The target is dihydrodiol dehydrogenase from Actinomycetes, possibly just one domain of it.

Target sequence: MKPVGEPITVANEFTEVVVQRVDTRNGSRLLITAPRTGQSISLDALEVEALTWQNPRTLAAMVGNSRAPLLPDEPEGRDDGLA

Starting nanobody, numbered sequentially along the chain: QVQLVESGGGPVEAGGSLRLSCAASGRGAEDYNLAWFRQAPGKEREFLSVLYWIIDIPSIADSVKGRFTMSRDPAKITVYLQMNGLKPEDTAVYYCAAALALKNGRYTSSRNLDDWGQGTQVTVSS

The structures here are computed rather than measured, so every effect on binding is a prediction.

The first variant, D31M+G105Y, is predicted to be neutral. In CDR1, methionine rests against target M1, as aspartate did. In CDR3, G105 had a backbone hydrogen bond with target S40, a residue the tyrosine only grazes. Meanwhile binder Y52 gains contacts with target Q39 and S40, and binder R106 forms a salt bridge with target D73. Gains and losses may cancel, and the starting design remains the running best.

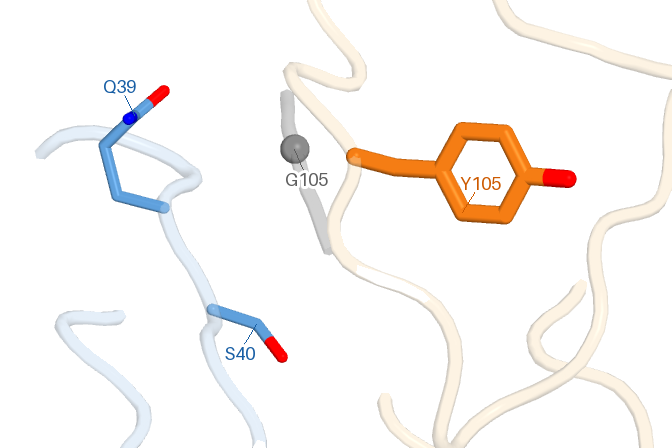
G105Y beside target Q39 and S40, with the old side chain in gray, the new one in orange and target residues in blue. Dashes in these pictures mark polar contacts in a single prediction; the text counts only contacts that most of the models share.

D31R+Y52L+I57P+L102I is much less likely to bind, by the model. The original residues covered much of the site: D31 lay against target M1, Y52 against T33 and G38, I57 against V18 and P35, and L102 against M1 and S42. Y52 also hydrogen-bonded to the G38 backbone, which a leucine side chain cannot do. The variant has no reliable placement on the target, so the cause cannot be narrowed to one substitution.

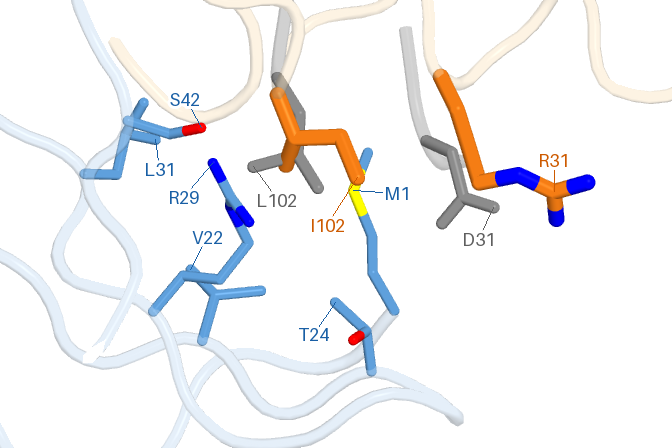
L102I and D31R with target M1, V22, T24, R29, L31 and S42.

Y107A has a neutral predicted effect and is not kept. Tyrosine and alanine both only skim target G38, while binder L102 picks up a contact with target L31. The ring at this CDR3 position seems dispensable in the starting design.

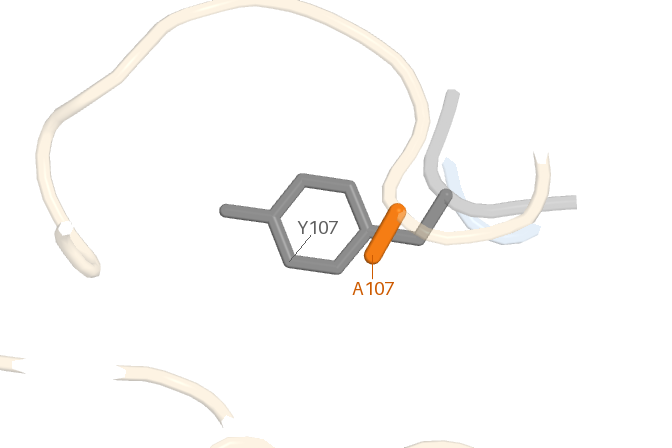
Y107A, with no target residue close enough to be drawn.

The model rates I54L+L102I+K103S+R106E as less likely to bind. Binder I54 sat against target M1 and P3, and L102 against M1 and S42, whereas K103 and R106 made only glancing contacts near target T37 to S40. No dependable complex emerges. Altered branching in the two hydrophobic side chains could matter, as could the loss of positive charge near an acidic target.

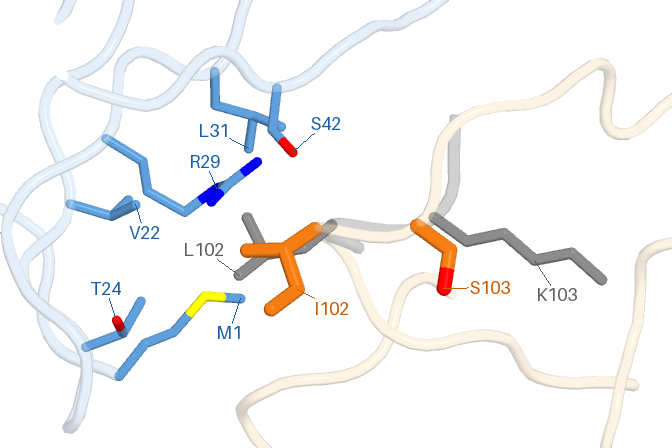
L102I and K103S with target M1, V22, T24, R29, L31 and S42.

Y52F+I54L+S59D+G105L is predicted to be deleterious. It alters three binder residues that hydrogen-bonded to the target backbone: Y52 at G38, S59 at P35 and G105 at S40. Phenylalanine lacks the hydroxyl, aspartate is a poor partner for a backbone carbonyl, and leucine restricts a loop more than glycine does. These remain possible causes only, because the model cannot settle on a binding arrangement.

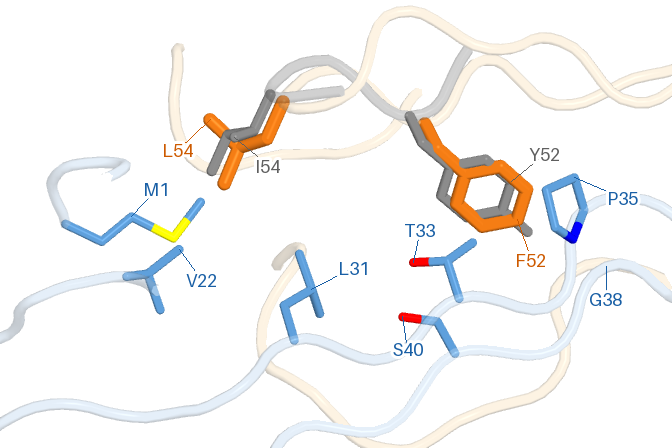
Y52F and I54L with target M1, V22, L31, T33, P35, G38 and S40.

With I57H+K103H, the nanobody is less likely to bind, by the model. Binder I57 covered the nonpolar target residues V18 and P35, while K103 only brushed S40. A polar ring may suit that patch poorly, but the new complex is too uncertain to show it.

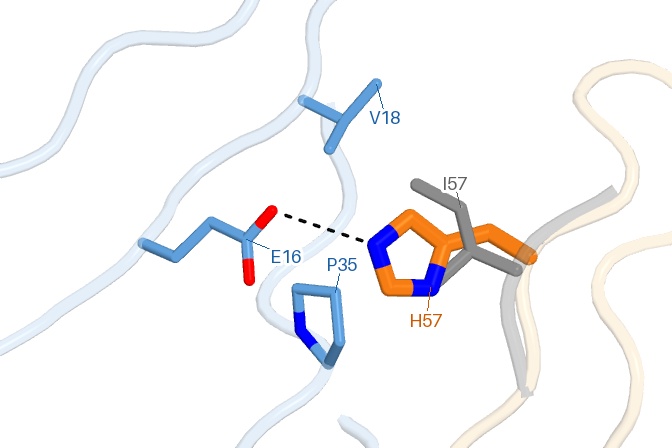
I57H with target E16, V18 and P35.

A101Y+Y107N is predicted to be strongly deleterious. Binder A101 lay at the edge of contact with target M1, L31 and S40, and Y107 just reached G38. Again no trustworthy placement results. Since position 107 tolerated alanine, crowding by the tyrosine at 101 is a reasonable suspect, although an effect of asparagine is not excluded.

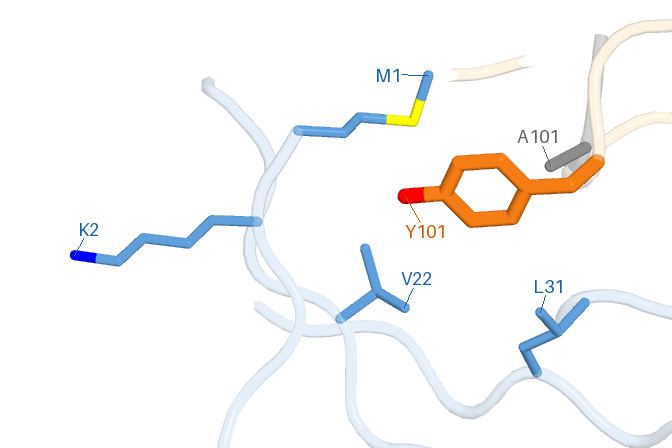
A101Y with target M1, K2, V22 and L31.

Y52W makes the nanobody more likely to bind, by the model, and becomes the running best. At this CDR2 position, tryptophan keeps the contacts with target T33 and G38 and extends to S40. The tyrosine's hydrogen bond to G38 disappears, as does the packing of binder S59 against target P35. The broader ring probably more than compensates by lying over the surface that glycine and small neighboring side chains leave exposed.

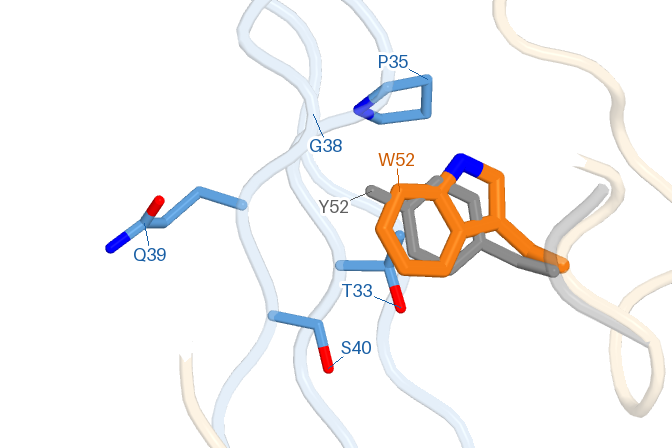
Y52W with target T33, P35, G38, Q39 and S40.

For D31F+T108H, the predicted effect is deleterious. Phenylalanine at 31 touches target M1, as aspartate did, but histidine at 108 loses the threonine's light contact with target T37 and G38. Binder S59 returns to target P35, while N104 loses its hydrogen bond to the target S42 backbone. The pattern suggests a poorer fit of CDR3, though either substitution could be responsible.

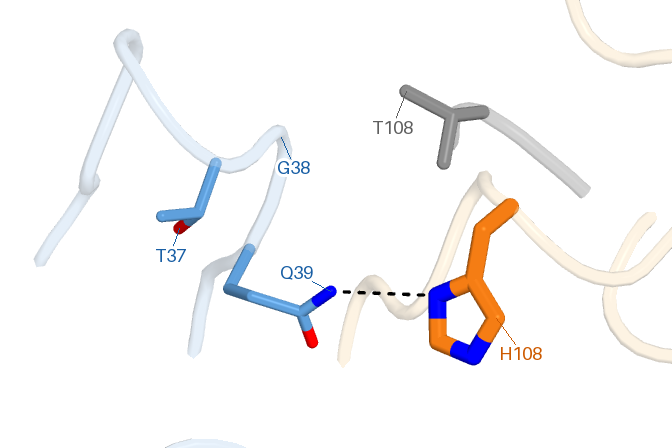
T108H with target T37, G38 and Q39.

I55W+I57T+L100N+Y107F is predicted to be beneficial and is carried forward as the running best. Binder I55 touched target V18, Q20 and T33; tryptophan trades Q20 for P35. T57 gives up the isoleucine's contacts with V18 and P35, so W55 seems to take over that nonpolar patch. N100 comes lightly against target M1, and F107 keeps a backbone hydrogen bond with target G38 while adding contact with S40.

Neighboring binder residues shift as well. W52 exchanges target S40 for P35, W53 gains M1 and P3, I54 leaves M1, and N104 loses its bond to S42. Wider aromatic coverage may explain the gain, but no single substitution can be credited.

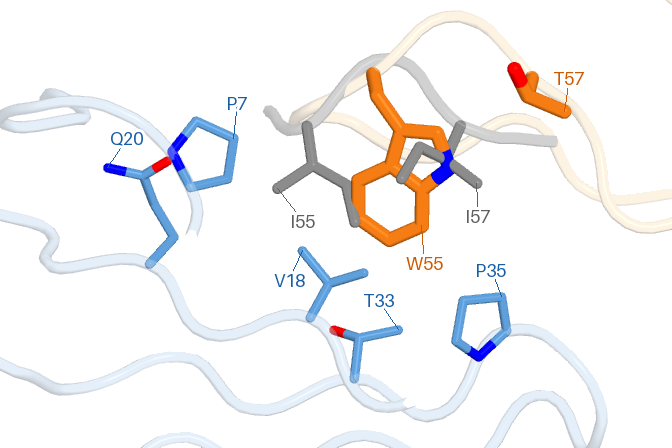
I55W and I57T with target P7, V18, Q20, T33 and P35.

By the model, W53D is far less likely to bind. The tryptophan spanned a hydrophobic cluster of target M1, P3, V22 and L31, of which aspartate reaches only M1. Binder D31, W55 and L102 also lose contacts, with target M1, P35 and V22 respectively. A small charged group probably cannot cover this greasy surface or support the residues around it.

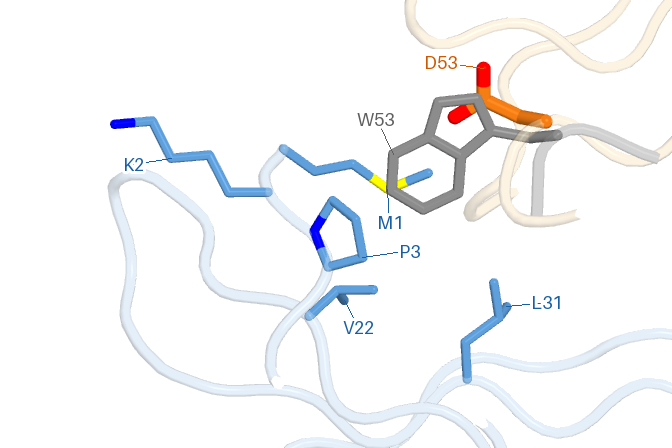
W53D with target M1, K2, P3, V22 and L31.

The prediction for D31N+S59I+L102M+R106K is strongly deleterious. N31 stays on target M1, and M102 retains the leucine's contacts while adding target R29. I59 touches target P35 but cannot make the serine's hydrogen bond to its backbone. R106 lay against target G38, whereas K106 sits near the like-charged target R67. Binder N104 also loses a hydrogen bond to the target S40 backbone. Lost bonds and charge repulsion plausibly outweigh the extra packing.

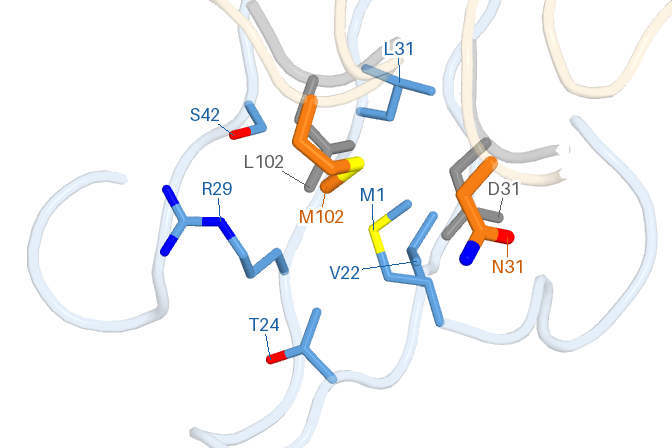
L102M and D31N with target M1, V22, T24, R29, L31 and S42.

L113M is predicted to be neutral, leaving the running best unchanged. Neither side chain at this CDR3 position makes lasting contact with the target, which fits the lack of effect.

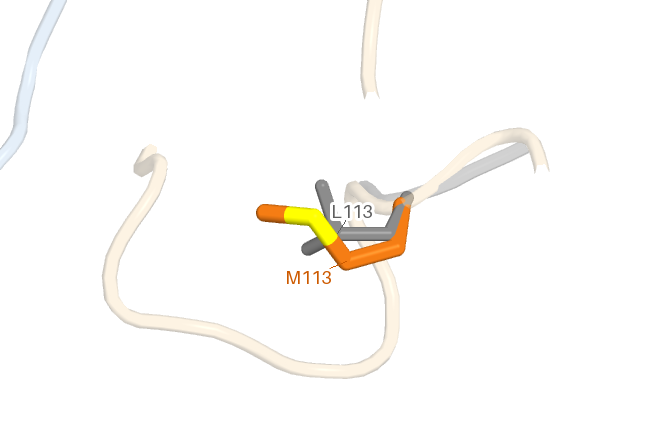
L113M, with no target residue near enough to show.

E30D+S109E leaves the nanobody less likely to bind, by the model. Neither position has steady target contact before or after, yet binder N104 and T108 lose their hydrogen bonds to the backbone of target S40 and T37. The effect appears indirect, perhaps through the shape of CDR3.

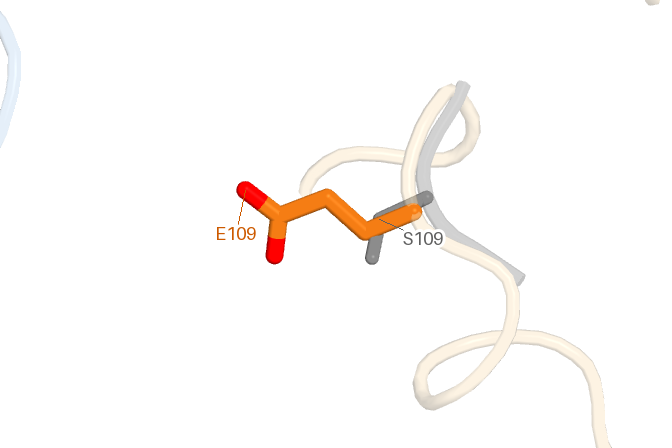
S109E, with no target residue within drawing range.

W52F is predicted to be deleterious. Phenylalanine touches the same target residues as tryptophan, T33, P35 and G38, and binder I54 even gains target V18, L31 and T33. However, binder N104 and T108 lose their bonds to target S40 and T37. Together with Y52W, this suggests that the larger ring matters, possibly by helping hold CDR3 against the target.

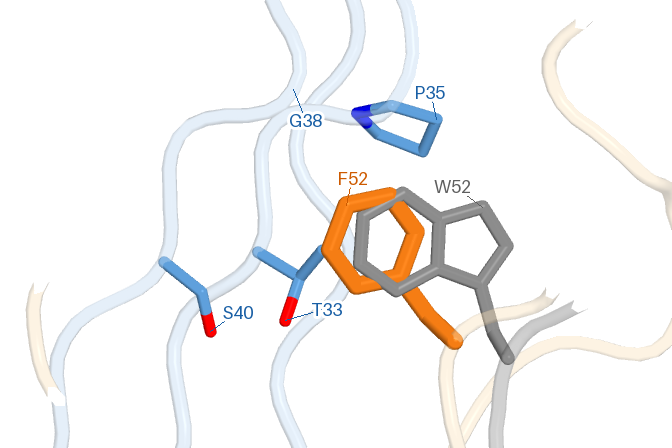
W52F with target T33, P35, G38 and S40.

G28D+P58T is more likely to bind, by the model, and becomes the running best. Neither position, in CDR1 and CDR2 respectively, holds a contact with the target before or after. Binder W55 now touches target P7 and Q20 and hydrogen-bonds to Q20, while W53 lets go of target M1, P3 and V22. Replacing glycine and proline changes the backbone shapes available, which may reseat the loops, but the contacts do not reveal which substitution helps.

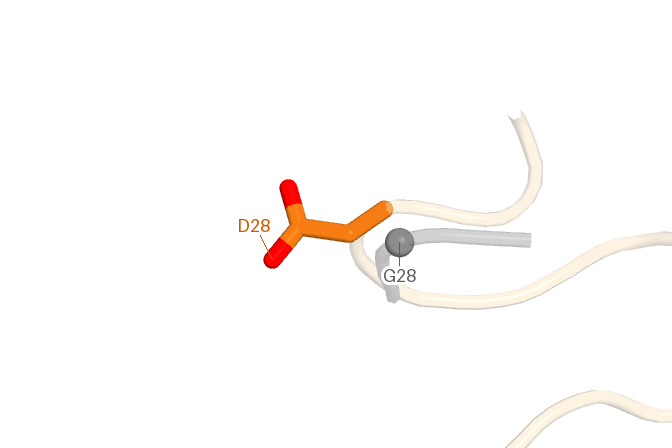
G28D, with no target residue close enough to appear.

The best design overall carries G28D+Y52W+I55W+I57T+P58T+L100N+Y107F. By the model it is much more likely to bind than the starting nanobody, though its interface is predicted with only moderate confidence.

Final sequence: QVQLVESGGGPVEAGGSLRLSCAASGRDAEDYNLAWFRQAPGKEREFLSVLWWIWDTTSIADSVKGRFTMSRDPAKITVYLQMNGLKPEDTAVYYCAAANALKNGRFTSSRNLDDWGQGTQVTVSS

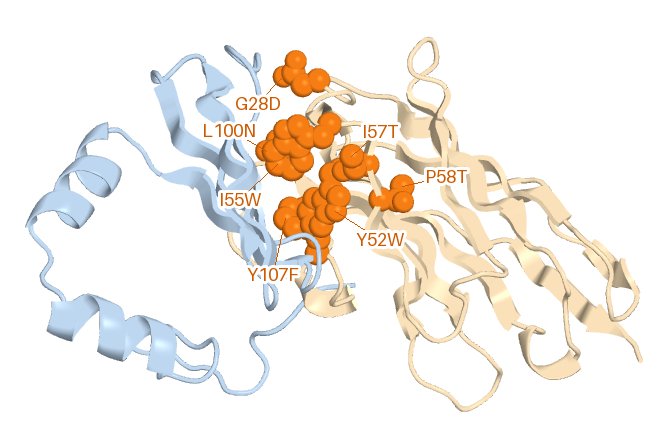
The whole final complex, with the target in pale blue, the binder in pale orange and side chains that differ from the start as orange spheres.

On this target, the predictions favor large aromatic side chains in CDR2. Tryptophan at binder position 52 covers target T33, P35 and G38, and is preferred to tyrosine or phenylalanine. Tryptophan at 55, introduced alongside other substitutions, covers target P7, V18, L31 and T33 and hydrogen-bonds to Q20. Position 53 favors tryptophan over aspartate, although its contacts recede in the final design.

The favored design also hydrogen-bonds extensively with the target backbone: binder D31 to M1, S59 to P35, N104 and G105 to S40, F107 to G38 and T108 to T37. Binder L102 bonds through its own backbone to target S42 and supplies a hydrophobic side chain against M1, while R106 lies along target T37 to Q39.

The predictions argue against a smaller ring at 52, an acidic side chain at 53, and changes that loosen the CDR3 hydrogen bonds, even from a distance. Bulk at 101 and replacements for S59 or L102 also look risky, though each is seen only in combination with other substitutions.